Recognition of a glucose transport protein by a nanobody

The target is the PTS system glucose-specific EIICBA component from Corynebacterium, possibly a single domain of it: MSSKVQAPLAGAVIPMSEVKDEVFASGMVGAGVAVVPEATGTHTVVAPLDGTLQQVLPHAFIVLHESGAGVLVHVGIDTVELEGKGFEVHKAKGEAVRAGEPVVTIDAAAVSAAGYDLTCPVVAMQGTLGEVTSATQVNAGDTLYEVSA

The starting binder is a nanobody of 124 residues: QVQLQESGGGLVQTGGSLRLSCKASGRTSNISGMAWSRQAPGKQREFVASIRKRGDTTYYSGSVKGRFTVSRDNAKETVYLQMNDLKPEDSAVYYCAALLGNPGKSSPIFIVYWGRGTQVTVSS

Backbone model:
Amino acid sequence: MSSKVQAPLAGAVIPMSEVKDEVFASGMVGAGVAVVPEATGTHTVVAPLDGTLQQVLPHAFIVLHESGAGVLVHVGIDTVELEGKGFEVHKAKGEAVRAGEPVVTIDAAAVSAAGYDLTCPVVAMQGTLGEVTSATQVNAGDTLYEVSA
Amino acid sequence: QVQLQESGGGLVQTGGSLRLSCKASGRTSNISGMAWSRQAPGKQREFVASIRKRGDTTYYSGSVKGRFTVSRDNAKETVYLQMNDLKPEDSAVYYCAALLGNPGKSSPIFIVYWGRGTQVTVSS
């Protein structure tokens, strides 16, 4: 059984191997794709699938689906260094979510101005990737890939 | 804490082979994956190959795919990189990395440990 993993925000789609961070690019966190949003305005980052928020931080969250699949959304690269500056968190650890529910909002203009890469890896930390989108641009809610536990 | 010890580097002729080893020690039970990266003088460190503990799934950079093979031995807490058909552009310090997975219990989301590296030199 597979589940659709939806884009958590709008942007350009790049392969994980093209993420400018060796840890993500290596695939050792998991397979997936990344979404590169516009460096202007604010972006609300939504849950990419139904589940339970296994972890929520200003710069990253993990959704655990009932199937056992787990998806990490990491908002920007090295953005843990901001210690929450430029982020607003809307959900708590342990909370149930449905795909499309807001989890965090990033002030993309401020974070980019601080010198941070806004690329957002969407990583299947638990599970096996199935079909991956051929789209190079997505809106929030568009399917990125399928995952099975 | 996790400690990583690379070995197996050295001097080899173009077209030759080497096998690198990386032994993990310490609190290794939470390791979810291991990887090899390399850094040549004057260049940024680049990904080479990785293997996840779950399913032994492997991933390779385009520059090494078909020539390098990553594997692991759970009993010895060791990951290997078999390097065949070596080219001068493969010359670099090779680093082992270990990722500690996050089953929802730690902050930050994951932790990465790096080894000290082993030198590989491929002569013309």

The site comprises a stretch of helix and loop from target E22 to A31, strand residues including target Q55, L57, I62 and M125, and their neighbours. Numbering is sequential along each chain, and residues not marked as the target's belong to the binder. Every structure and binding outcome here comes from computation rather than experiment. Each mutant is made from, and compared with, the best design so far, called the baseline.

The first mutant combines R52I, S106A and V112L. R52 in CDR2 hydrogen-bonds to the backbone of target V29 and M125; in CDR3, S106 has no steady contact and V112 rests against target V23. After these substitutions, the binder shows a large loss in predicted affinity, and the baseline stays. No reliable binding geometry emerges. Losing the arginine's hydrogen bonds without replacement may contribute.

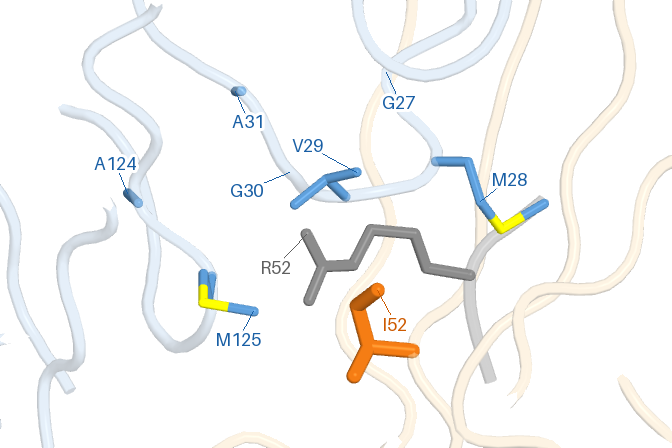
R52I near target M28, V29 and M125, with the old side chain gray, the new one orange and target residues blue. Here and below, any dashes link polar atoms that lie close in one sampled model; the description keeps to bonds found in a majority of the models.

The next mutant carries S50G, G104W and I109L. S50 in CDR2 hydrogen-bonds to the backbone of target S26. In CDR3, G104 has no steady partner, while I109 lies against target Q55, L57, A60, I62 and L72. Modelled affinity appears lower than the baseline's, and the mutant is dropped. Its placement is uncertain, perhaps because glycine lacks the bonding hydroxyl or leucine fits the largely nonpolar patch differently.

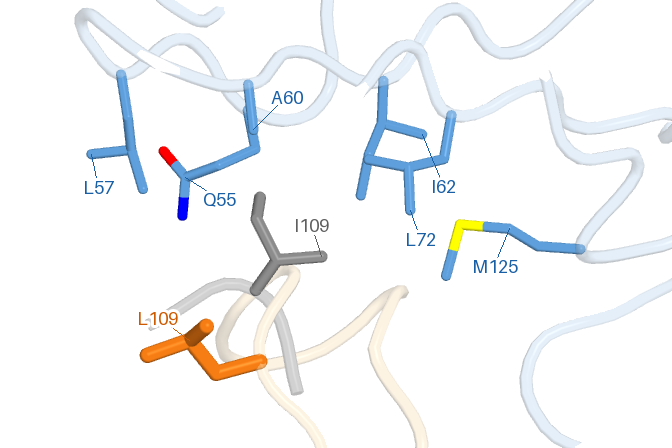
I109L beside target Q55, L57, A60, I62 and L72.

S32H and G33S in CDR1 are then combined with R52I. Neither S32 nor G33 engages the target steadily, whereas R52 bonds to its backbone. With this set, predicted binding improves greatly, and the mutant becomes the baseline. H32 hydrogen-bonds to the backbone of target V29 and packs against target V29 and M125. S33 bonds to the backbone of target M28, and both S33 and I52 pack against that methionine. Y59 gains a bond to the backbone of target A31, while framework R45 and W114 lose their packing with target E22. Histidine plausibly takes over part of arginine's role, allowing a nonpolar residue at 52, although no substitution is isolated.

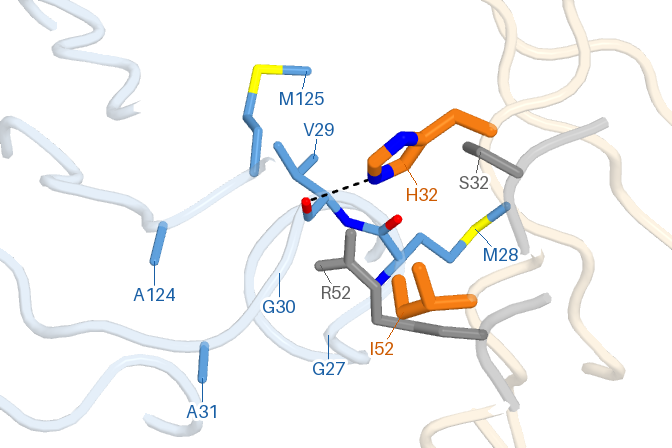
R52I and S32H near target M28, V29 and M125.

Another mutant introduces S50Q, Y59T and S107V. S50 bonds to target S26; Y59 in CDR2 lies against target G27 and A31, bonding to the latter; S107 in CDR3 grazes target L57, H59 and V80. In comparison to the baseline, this binder shows a large loss of computed affinity and is discarded. It has no dependable placement. Glutamine may be too long for serine's bond, and threonine too short to cover the loop.

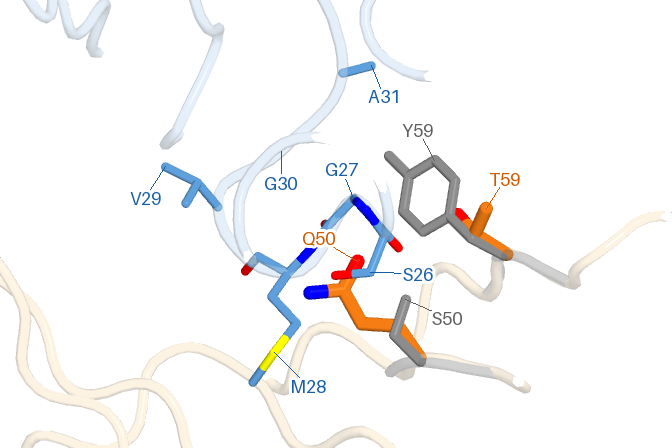
S50Q and Y59T, laid onto the earlier design's pose, near target S26, G27 and A31.

S33E, K105F, P108G and F110Y come together. S33 bonds to target M28; in CDR3, K105 brushes target L57, P108 meets target V80, and F110 contacts target V23, F24 and V29. After these changes, affinity is expected to fall steeply, so the baseline stands. The complex cannot be modelled with confidence. A charge beside methionine, or a hydroxyl among nonpolar groups, could be costly to strip of water.

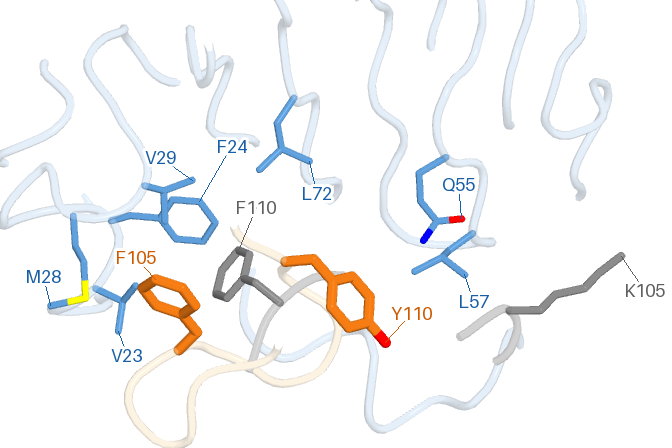
F110Y and K105F with target V23, F24, V29 and L57.

V112L is tried alone, replacing a valine that touches target V23. The mutant's predicted affinity is higher, and the substitution is kept. L112 packs against target M28, L99 gains contact with target V23, and F110 loses contact with target F24. The longer side chain probably reaches the methionine more easily, redistributing the surrounding nonpolar packing.

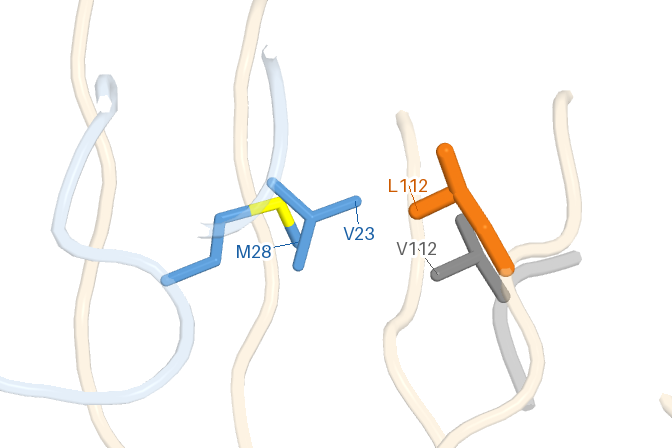
V112L beside target V23 and M28.

The next set is I52R, R54M and L99P. In CDR2, I52 now skims target G27 through G30 and R54 rests on target Q126; L99 in CDR3 contacts target V23, M28 and V29. Here modelled binding suffers severely, and nothing is retained. No trustworthy arrangement is found. Proline may remove packing and distort CDR3, while arginine may crowd the region H32 now occupies.

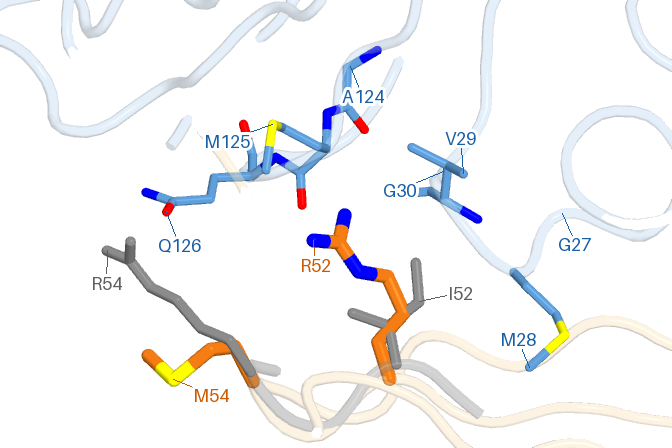
I52R and R54M, laid onto the earlier design's pose, near target V29, M125 and Q126.

A35E, A98V and L99F all concern target M28, which A35 in CDR1 packs against, A98 in CDR3 grazes, and L99 contacts along with target V23 and V29. Compared with the baseline, the mutant shows a large predicted loss of affinity and is set aside. Its contacts cannot be assigned reliably, but added bulk and charge around the methionine are plausible causes.

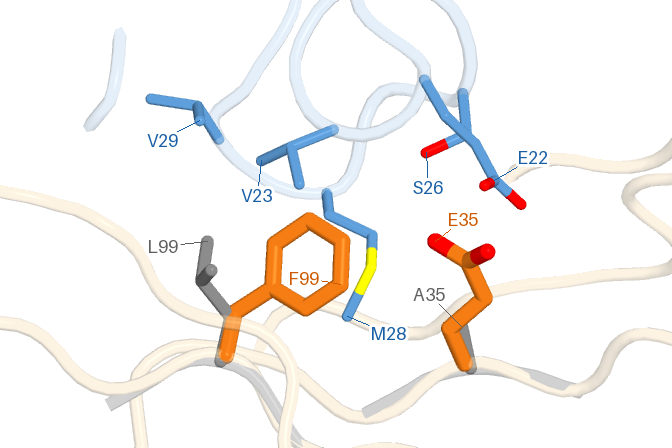
L99F and A35E, laid onto the earlier design's pose, near target V23, M28 and V29.

A35V, I52Y and F110Y alter residues that respectively touch target M28, skim target G27 through G30, and touch target V29. After these substitutions, computed affinity drops sharply, leaving the baseline in place. The binding geometry is unresolved. All the new side chains are larger, which suggests crowding; F110Y has now appeared in two unfavourable mutants, though never alone.

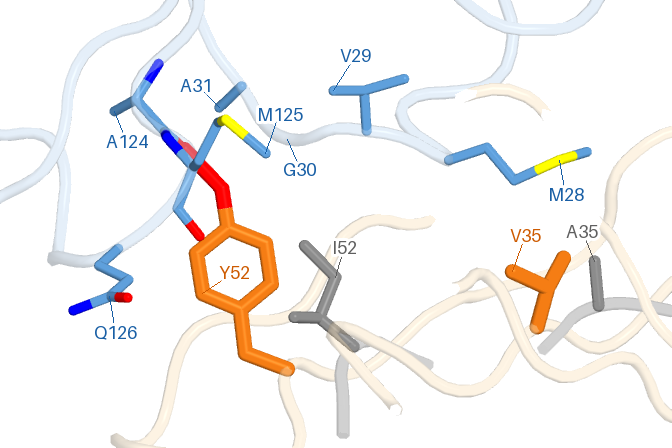
I52Y and A35V near target M28, V29, G30 and M125.

R54N shortens the side chain that lies against target Q126. Predicted affinity seems about the same, and the baseline keeps arginine. N54 makes no lasting contact, suggesting that this packing contributes little.

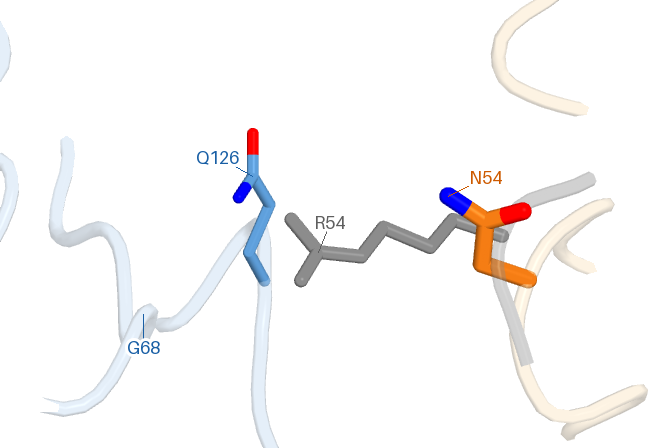
R54N with target G68 and Q126.

H32F, S33G and G104T follow. H32 and S33 bond to the backbone of target V29 and M28 respectively, and G104 lightly touches target Q55. With these changes, expected binding suffers greatly, and the mutant is discarded. No convincing complex is obtained. Neither phenylalanine nor glycine offers a side-chain hydrogen bond, a likely cost, although threonine could also restrict CDR3.

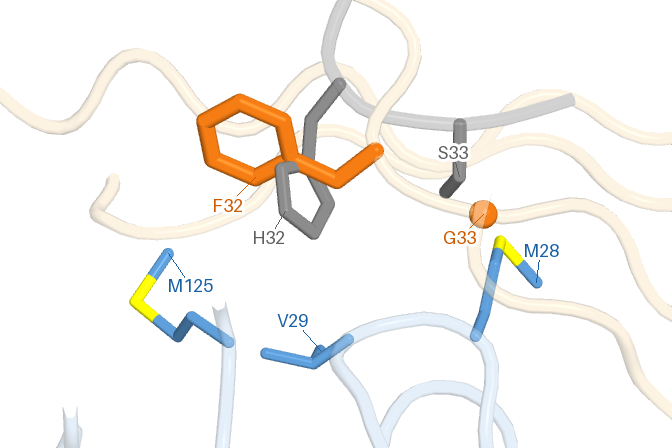
H32F and S33G beside target M28, V29 and M125.

Y59N replaces the tyrosine that covers target G27 and A31 and bonds to the latter's backbone. In comparison to the baseline, the binder shows essentially no change in modelled affinity, and tyrosine stays. N59 hydrogen-bonds to the backbone of target S26 instead, which may offset the lost contacts.

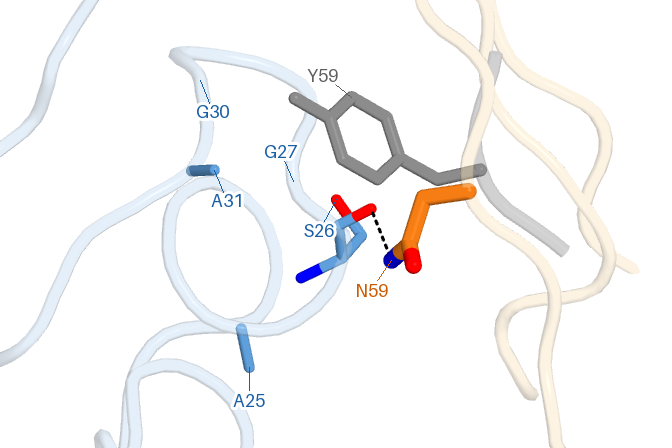
Y59N near target S26, G27 and A31.

S107P, P108S and I111S all lie in CDR3. S107 brushes target L57, H59 and V80, P108 now only grazes target V80, and I111 has no steady partner. After these substitutions, the binder shows a gain in predicted affinity and becomes the baseline. P107 and S108 each lightly touch target L57, H59 and V80, and S111 remains unengaged. The contacts do not explain the gain; moving the proline may favour a suitable loop shape.

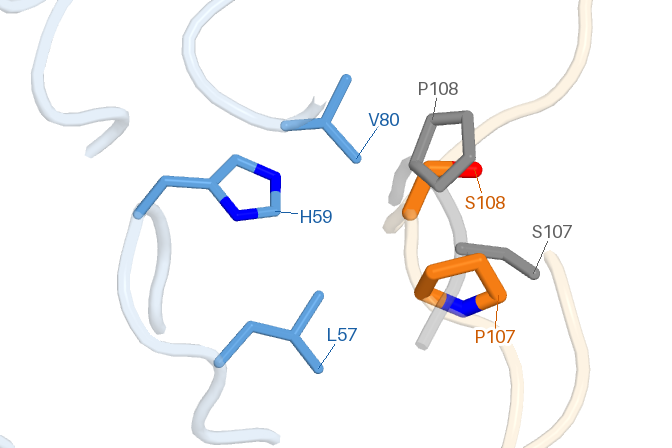
S107P and P108S near target L57, H59 and V80.

K105D reverses the charge of a CDR3 residue that now has no persistent contact. Computed affinity appears about the same, and lysine is retained. D105 is equally unengaged, probably too far from the target for its charge to matter.

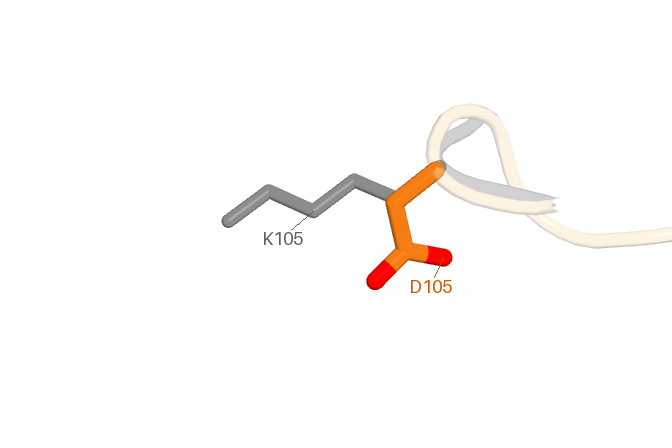
K105D, with no target residue close enough to be drawn.

T57S in CDR2 accompanies L100V, G101Q and P103D in CDR3. None of the original residues touches the target steadily. For this combination, predicted binding improves, and all four substitutions are carried forward. Q101 grazes target Q54, I62 and M125, D103 grazes target Q55, and I52 loses packing against target M28. Such light contacts hardly account for the result, which may instead reflect a change in loop conformation.

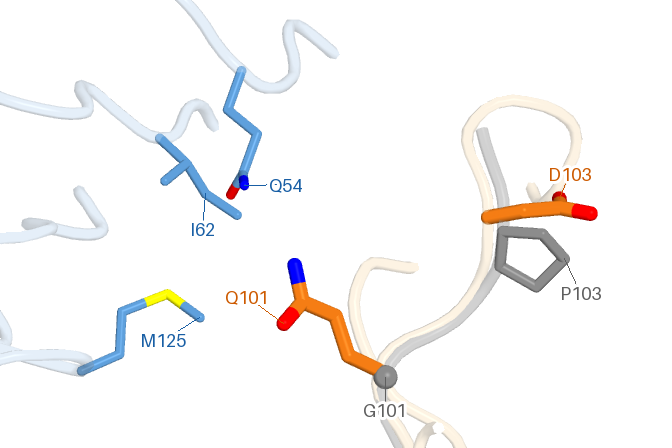
G101Q and P103D with target Q54, I62 and M125.

Another mutant carries Y59F, F110M and L112Y. Y59 rests on target G27 and bonds to target A31, F110 contacts target V29 and M125, and L112 contacts target M28. Relative to the baseline, it shows a loss of modelled affinity and is dropped. F59 packs against target G27 and A31 without the hydrogen bond, M110 keeps only target M125, Y112 meets target V23 and M28, and I109 regains target L72. The missing bond or reduced packing at target V29 may outweigh the additions.

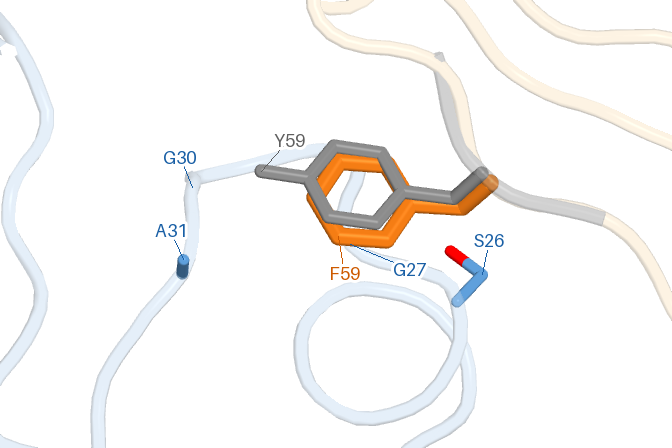
Y59F beside target S26, G27, G30 and A31.

A97V, A98P and G104P change small CDR3 residues. Both alanines lightly touch target M28, and G104 brushes target Q55 and K93. After these substitutions, expected affinity falls, and the baseline holds. V97 still grazes target M28, while P98 and P104 lack steady contacts; P107 gains packing with target V80, and L112 with target V23. The new prolines may constrain the backbone unfavourably despite these gains.

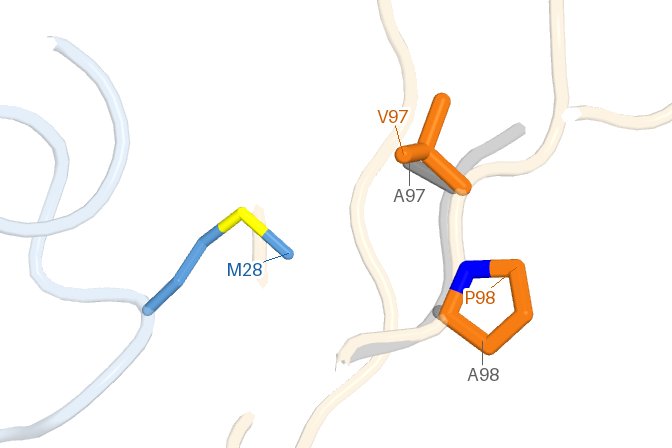
A97V and A98P near target M28.

R54S puts a small polar residue in place of the arginine resting on target Q126. Predicted affinity is seemingly unchanged, and the substitution is not adopted. S54 has no steady contact, while I52 regains packing against target M28. As with R54N, the arginine's contact appears dispensable.

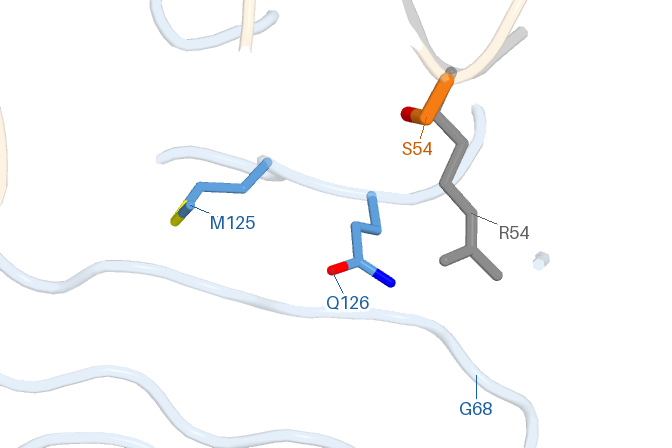
R54S with target G68, M125 and Q126.

The best design carries S32H, G33S, R52I, T57S, L100V, G101Q, P103D, S107P, P108S, I111S and V112L. Its interface is modelled with confidence, and it is predicted to bind far better than the starting nanobody.

Its sequence is: QVQLQESGGGLVQTGGSLRLSCKASGRTSNIHSMAWSRQAPGKQREFVASIIKRGDSTYYSGSVKGRFTVSRDNAKETVYLQMNDLKPEDSAVYYCAALVQNDGKSPSIFSLYWGRGTQVTVSS

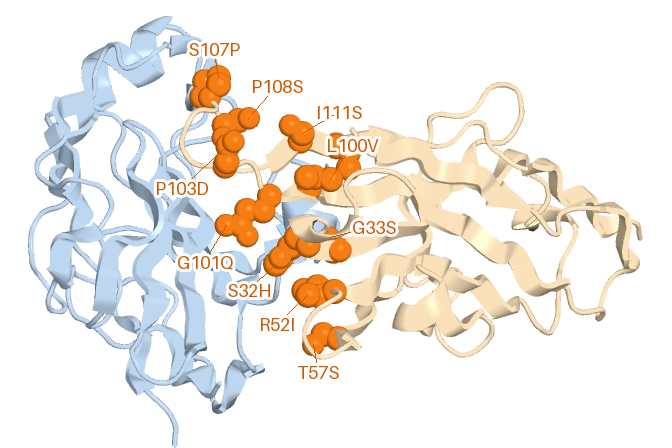
The whole final complex, with the target pale blue, the binder pale orange and side chains that differ from the start as orange spheres.

The predictions favour a binder that hydrogen-bonds to the target backbone between S26 and A31 while surrounding target M28 and V29 with nonpolar groups. The bonds come from histidine at 32, serines at 33 and 50, and tyrosine at 59, where asparagine serves about equally. The packing comes from a small alanine at 35, leucines at 99 and 112, and phenylalanine at 110, with framework F47 against target S26 and I109 across target Q55, L57, A60 and I62. Leucine at 112 is the only gain established by a lone substitution. Positions 54 and 105 tolerate the polar replacements tried singly, and CDR3 residues with little direct contact can still matter.

The predictions disfavour combinations that remove bonds to the target backbone without replacing them, bring negative charge or larger aromatic groups against target M28, or put proline at 98 or 99. These cautions rest on mutants with several substitutions, so the cost of each individual change remains an inference.